Scientist: The target is a PilZ domain-containing protein from Myxococcota, with this sequence: MTDARFHPRLRIHAHADIIGSEVVLARPLDDLSLGGCKFVGPAWEEAGQQVALVLSFPALSASLPLTGMVVRGGDEDMAIRFVHITDEQKGALRKHILDSQEAAGA

The starting minibinder, 72 residues long, is: NPNLSRKEQLEIDLATLLERRARFPVVLERFLKLAKGFGGETVFLGKKIMSRFQRRLKRLIKETRAELKELQ

The predicted pose of the binder on its target:
């Protein structure tokens, strides 16, 4: 259970502003899916930490607010599961992921 | 920097915390403005997380200032 089923590997130009116990601005995403996102590098939040995020998709000039929980953090990555996602947020996230992939010219 | 005194390190830590405090309102305002379009639960959960952050930040700033004062 260590690959794409939980967060498909997508090369998306997206970044996040994240607030949990710290504030982090414009952190590039490593992976993004309907269920969560991942960042490369040492984690800065502990597992269980609730976070508020603003995802930004520069190619679309679009932003999306989400809430999540850190589910894994170690020396090499930090993964966030999105929580309490409304149907409207999920629809917007799906649309933005698809549109960003088309804009990248895959 | 490994050559920094304790006082110099605390001064850098405080500056970092104050920069975070200055950046926080921009993210808060963006989040809440966007979240209103997605319903009250998103607004409520965001406010709860932001409030926890503000309390922690206030505490860290106070503690860092107190330690700097002890080094004066």
């Amino acid at each position: 259970m260590t690959d794409a089923r939980f967060h498909p590997r997508l090369r998306i130009h997206a970044h996040a502003d994240i607030i949990g116990s710290e504030v982090v601005l414009a952190r590039p995403l490593d992976d993004l899916s309907l269920g969560g996102c991942k960042f490369v590098g040492p984690a800065w939040e502990e597992a269980g930490q609730q976070v508020a995020l603003v995802l930004s998709f520069p190619a679309l000039s679009a932003s999306l607010p989400l809430t999540g929980m850190v589910v894994r953090g170690g020396d090499e990555d930090m993964a966030i599961r999105f929580v309490h996602i409304t149907d409207e947020q999920k629809g917007a996230l799906r649309k933005h992921i698809l549109d960003s992939q088309e804009a990248a010219g895959a | 920097n490994p050559n920094l005194s304790r006082k110099e390190q605390l001064e850098i830590d405080l500056a970092t915390l104050l920069e975070r405090r200055a950046r926080f309102p921009v993210v808060l305002e963006r989040f809440l403005k966007l979240a209103k379009g997605f319903g009250g639960e998103t607004v409520f959960l965001g406010k709860k997380i932001m409030s926890r952050f503000q309390r922690r930040l206030k505490r860290l700033i106070k503690e860092t200032r107190a330690e700097l004062k002890e080094l004066q």

Where do they meet?

Colleague: Two binder helices lie across the target's strands, covering Asp17, Ile19, Gln50 to Val54 and Ser63 to Thr67. They also reach the target's Gly20 to Val23 loop and the region around its His84 and Gln89. All structures, and all verdicts on binding, are computed rather than measured. Each step is compared with the parent, the best design up to that point.

Scientist: For binding to the target, is F53K, in helix 2, an upgrade or a downgrade?

Colleague: A predicted downgrade. Binder Phe53 rests against target Ile19 and Ser21 to Val23. Lysine shifts to target Gly20 and hydrogen-bonds to Gln49 and the Gln50 backbone. Those bonds apparently cannot replace the ring's broad nonpolar contact, and the parent stays.

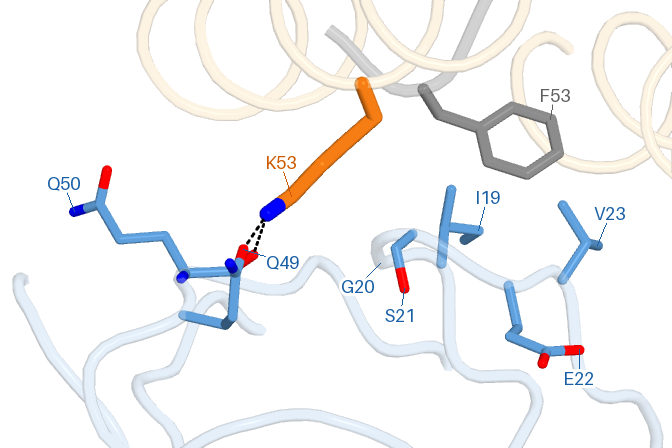
F53K, with the old side chain gray, the new one orange and target residues, including Ile19, Gly20 and Gln50, blue. Each close-up shows one of several predicted models, with close polar atoms joined by dashes; a bond that most other predictions lack is treated as absent in the text.

Scientist: Is L45Q, also in helix 2, something I'd regret ordering?

Colleague: No, it improves predicted binding and becomes the parent. Leucine and glutamine both lie against target His84, while binder Arg23 gains contact with target Val23, and binder Thr42 with target Gln89. An amide may suit these polar surroundings better than a hydrocarbon does.

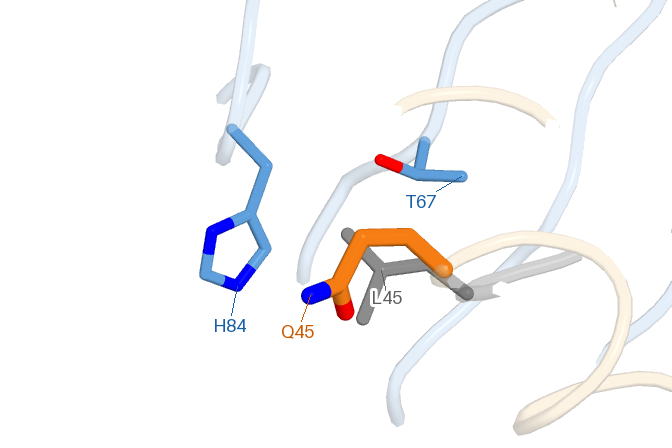
L45Q beside target Thr67 and His84.

Scientist: Is G46T, next along the helix, predicted to improve on this parent?

Colleague: No, it's a step backward. Glycine only grazes target Thr67, and threonine finds no lasting partner. Binder Phe31 trades target Pro65 and Leu66 for Asp17 and Ile19, so the added bulk may disturb how the helices sit.

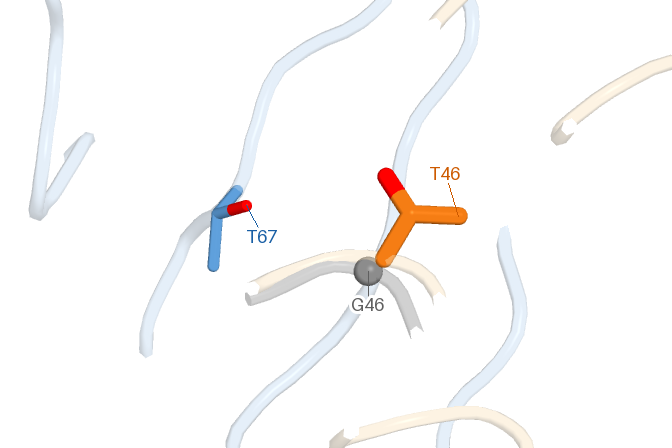
G46T with target Thr67.

Scientist: Suppose someone swaps in I49S on helix 2. Would that be an upgrade?

Colleague: No, a large predicted downgrade. Binder Ile49 covers target Gln50, Val51, Ala52 and Thr67, whereas serine hardly reaches that surface. A small hydroxyl side chain probably leaves bare a patch that the branched hydrocarbon buries.

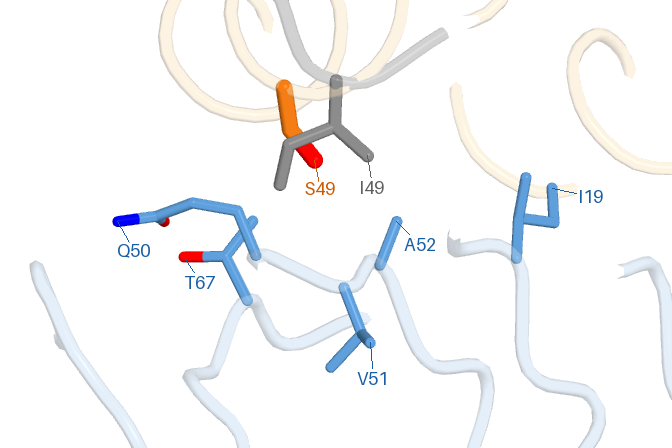
I49S among target Gln50, Val51, Ala52 and Thr67.

Scientist: In helix 1, is R30F an upgrade or a downgrade?

Colleague: A downgrade, as modelled. Binder Arg30 forms a salt bridge with target Asp17 and hydrogen-bonds to Ser56 and Ser63. Phenylalanine keeps only the contact with target Val54. It has neither charge nor side-chain donors, which likely explains the loss.

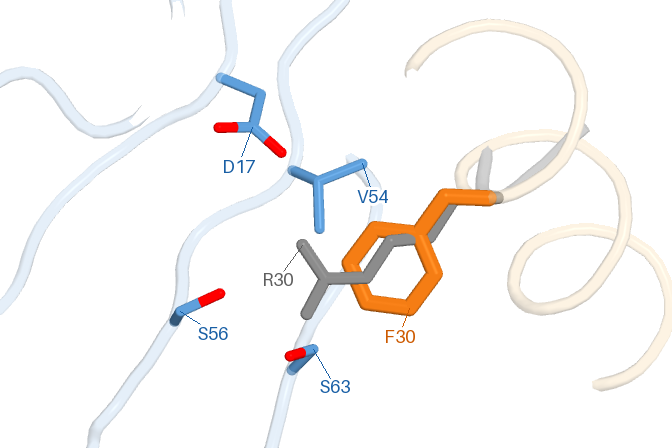
R30F with target Asp17, Val54, Ser56 and Ser63.

Scientist: Would I regret ordering R20H, earlier in that helix?

Colleague: No, computed binding improves, and this is the new parent. Arginine's salt bridge with target Glu22 goes, but histidine touches Glu22 and Val23 and hydrogen-bonds to the Val24 backbone. Binder Arg23 and Phe24 also engage target Val24. The shorter side chain may let the helix settle better against the loop.

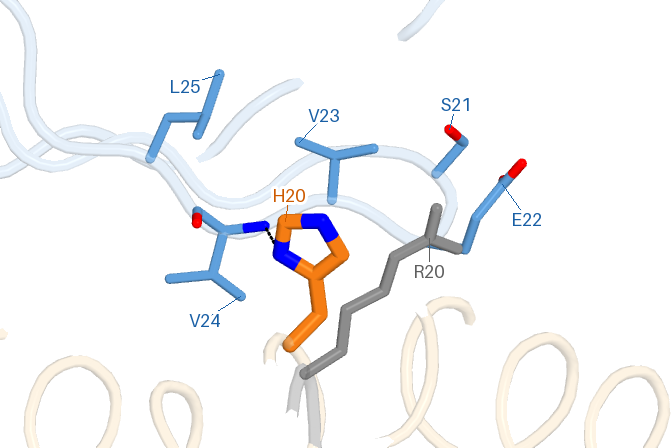
R20H alongside target Ser21 to Leu25.

Scientist: Is H20D predicted to be an improvement on that histidine?

Colleague: No, roughly equal, so His20 stays. Aspartate still meets target Glu22 and Val23, and its backbone partner becomes Val23 instead of Val24. Binder Arg23 and Phe24 let go of target Val24 too. That suggests compact, polar character matters more here than a particular backbone partner.

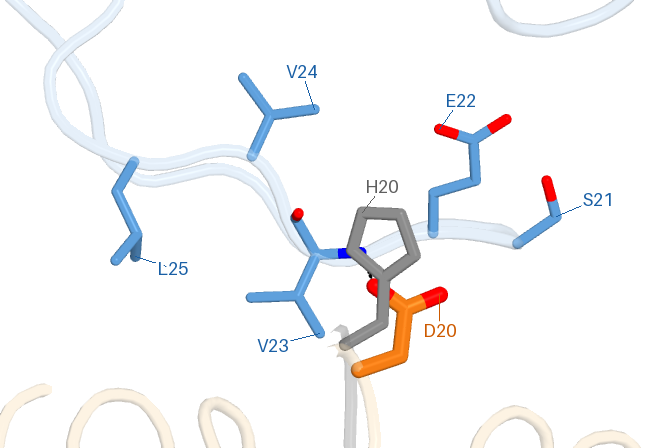
H20D near target Glu22, Val23 and Val24.

Scientist: Suppose L57F goes into helix 2. Would binding benefit?

Colleague: No, expect a downgrade. Binder Leu57 just brushes target Glu22, while phenylalanine leans on Ser21. Binder His20 and Arg23 move their hydrogen bonds from the backbone of target Val24 to Val23. A similar shift is harmless in H20D, so the ring's bulk may be the trouble.

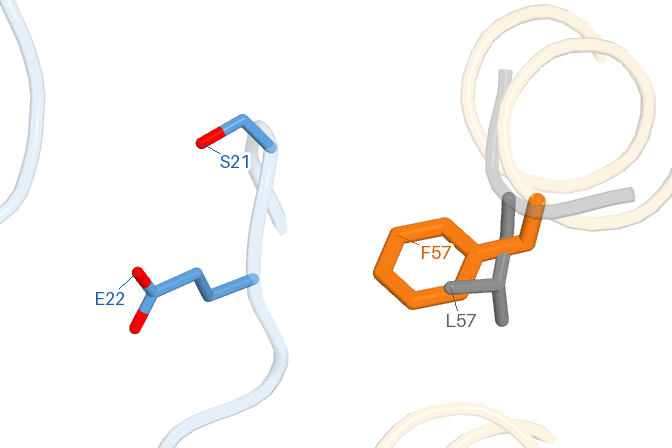
L57F with target Ser21 and Glu22.

Scientist: Which way does T42Y, early in helix 2, move binding?

Colleague: Sharply down, in the prediction. Binder Thr42 hydrogen-bonds to target Gln89; tyrosine keeps the contact but loses the bond. Binder His20 and Arg23 again shift toward target Val23. Tyrosine's hydroxyl probably sits too far out to stand in for threonine's.

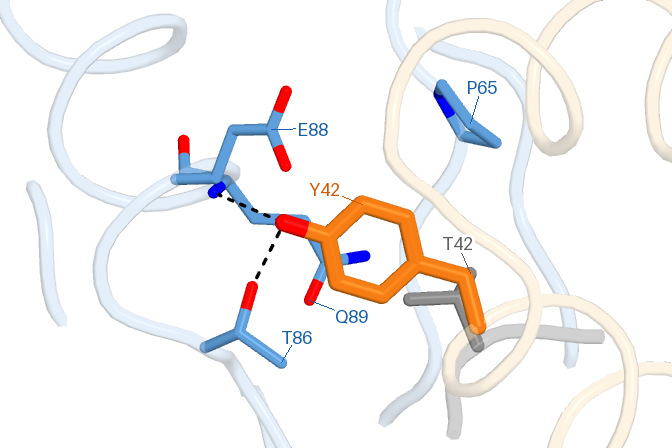
T42Y among target Pro65, Thr86, Glu88 and Gln89.

Scientist: Is L28A, in helix 1, an order I'd regret?

Colleague: No, modelled binding improves, and the edit is carried forward. Both side chains only skim target Ile19, so direct contact doesn't explain it. Elsewhere, binder Gln45 gains a hydrogen bond to target His84, and binder Phe31 and Leu57 reach target Leu66 and Glu22 respectively, though other contacts lapse. Removing bulk may help the helices reseat.

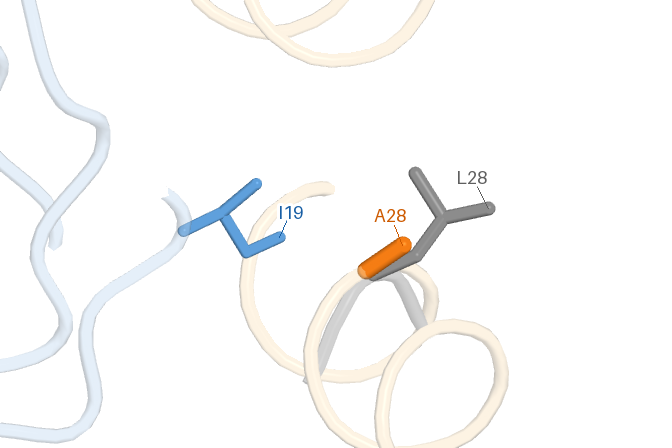
L28A with target Ile19.

Scientist: Is E41K, in helix 2, predicted to beat the new parent?

Colleague: No, they're about level, so the parent stays. Glutamate makes only glancing contact with target His84 and Thr86, and lysine lies against both. Since reversing the charge changes so little, this position seems peripheral.

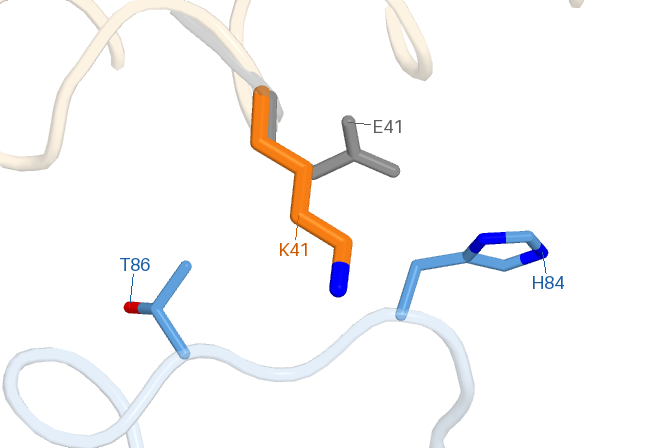
E41K beside target His84 and Thr86.

Scientist: Say the edit is L34F, in helix 1. Is that an upgrade?

Colleague: No, more of a wash in predicted binding. Phenylalanine keeps leucine's contacts with target Ser63 and Pro65 and adds Val54, but binder Arg30 loses its hydrogen bond to target Ser56. The effects may cancel, and leucine is retained.

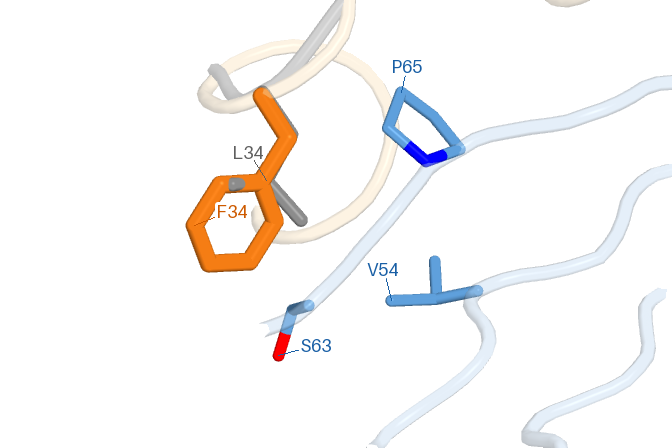
L34F with target Val54, Ser63 and Pro65.

Scientist: One turn along, is F38V an upgrade or a downgrade?

Colleague: Neither; the prediction is a sideways move. Binder Phe38 spans target Leu64, Pro65, Glu88, Gln89 and Ala92. Valine holds on to Pro65 and Gln89, and a new backbone hydrogen bond to target Thr86 perhaps offsets the smaller footprint. The parent keeps Phe38.

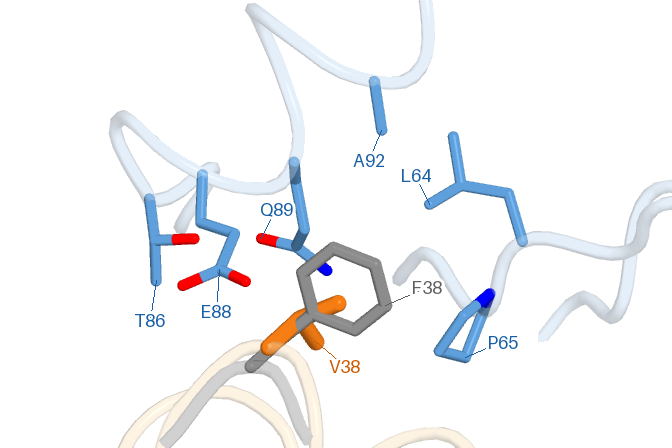
F38V among target Pro65, Thr86, Gln89 and Ala92.

Scientist: Binding-wise, would I regret V27Y in helix 1?

Colleague: Probably; predicted binding gets much worse. Binder Val27 nestles against target Asp17, Ile19 and Val24. Tyrosine keeps Asp17 but leaves the others for Leu25, and binder His20, Arg23 and Phe24 also lose target Val24. The ring looks too large for the space valine fills.

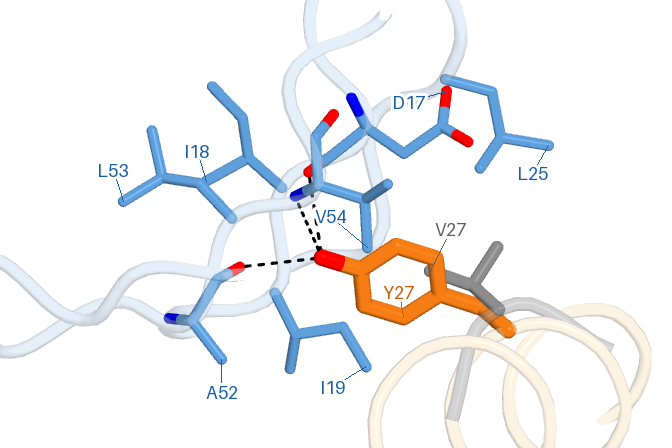
V27Y with target Asp17, Ile19 and Leu25.

Scientist: Is A35M, in the same helix, expected to improve on the parent?

Colleague: No, it falls behind. Alanine and methionine both contact target Pro65, so the extra length finds no new partner, and binder Gln45 loses its hydrogen bond to target His84. A small residue may allow a closer approach.

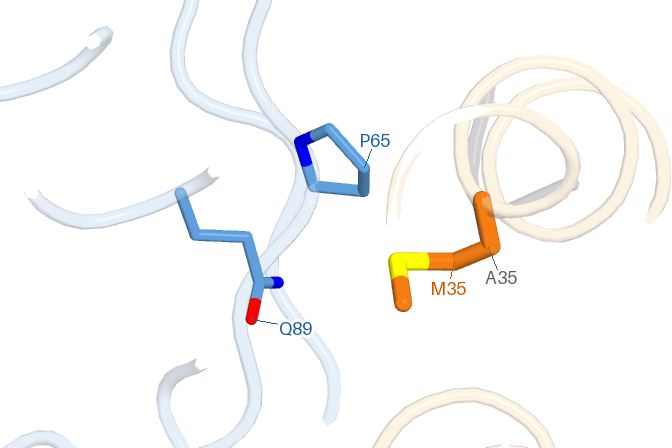
A35M near target Pro65 and Gln89.

Scientist: Suppose someone puts L60G late in helix 2. Would that help binding?

Colleague: No, it's computed to be a wash and isn't kept. Glycine nearly gives up leucine's contact with target Glu22, which also loses binder Leu57 and its salt bridge with binder Arg56. Binder Leu17 moves in, perhaps compensating.

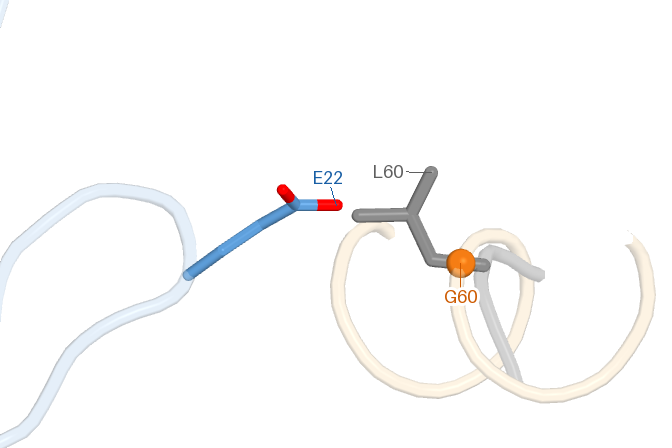
L60G with target Glu22.

Scientist: And L60R: upgrade or downgrade?

Colleague: Neither, by the prediction, so Leu60 stays. Arginine turns simple contact with target Glu22 into a salt bridge, while binder Gln45 loses its bond to target His84. With glycine, leucine and arginine all comparable, this side chain probably contributes little.

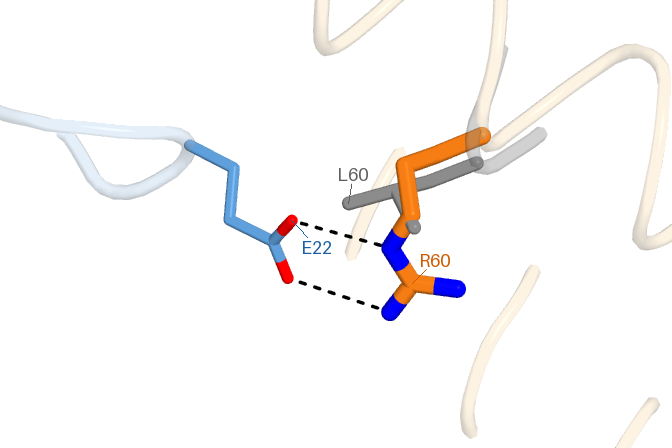
L60R with target Glu22.

Scientist: Would I regret ordering L57F now that the parent carries Ala28?

Colleague: Probably; modelled binding worsens again. Here binder Leu57 does rest against target Glu22, whereas phenylalanine holds no stable contact, and binder Gln45 loses its bond to target His84. The ring seems an awkward fit in both backgrounds.

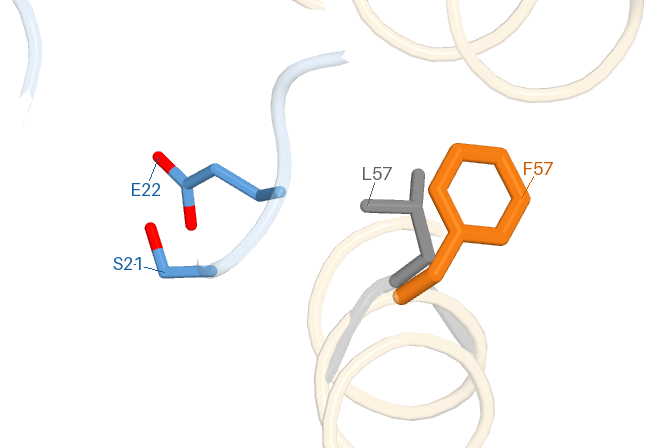
L57F beside target Ser21 and Glu22.

Scientist: Is F53L predicted to be an improvement on the parent?

Colleague: No, a step backward. Binder Phe53 now reaches target Ile19, Glu22, Val23 and Val24; leucine manages only Ile19 and Ser21, and helix 1 loses contacts with target Val24. Taken with the lysine variant, this suggests the position needs the ring's size and shape as well as nonpolar character.

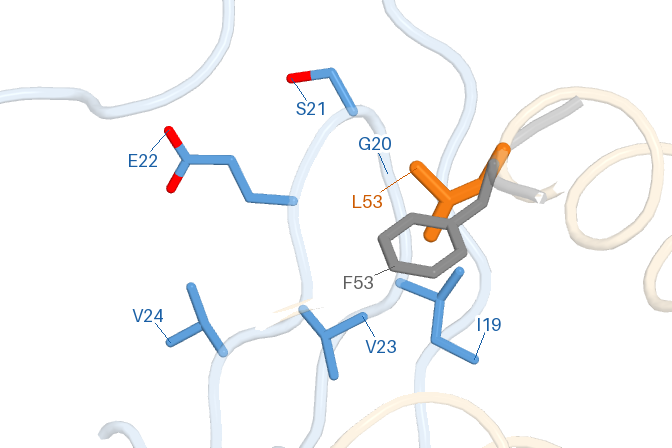
F53L alongside target Ile19 to Val24.

Scientist: So which design ranks highest?

Colleague: The one carrying L45Q, R20H and L28A: NPNLSRKEQLEIDLATLLEHRARFPVVAERFLKLAKGFGGETVFQGKKIMSRFQRRLKRLIKETRAELKELQ

It is predicted to bind far better than the start, with a confidently modelled interface.

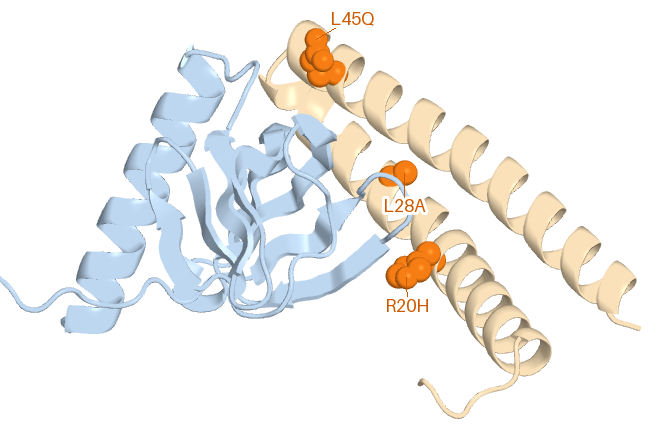
The final complex, with the target pale blue, the binder pale orange and the side chains that differ from the start as orange spheres.

Scientist: What does this target want from a binder?

Colleague: The predictions favor a closely fitted nonpolar center: compact binder Val27 and aromatic Phe53 over target Ile19 and Val24, and binder Ile49 over target Gln50 to Ala52. Binder Phe24 and Phe31 also line the interface, though no step tests them.

Around that center they favor matched polar groups: binder Arg30 for target Asp17, Ser56 and Ser63, binder Thr42 for target Gln89, and binder Gln45 for target His84. Histidine or aspartate suits binder position 20, and small residues suit 28, 35 and 46. Positions 34, 38, 41 and 60 tolerate the alternatives tried.

For predicted binding, the main things to avoid in the binder are tyrosine at 27 or 42 and serine at 49, followed by losing the ring at 53, adding one at 30 or 57, and enlarging 35 or 46.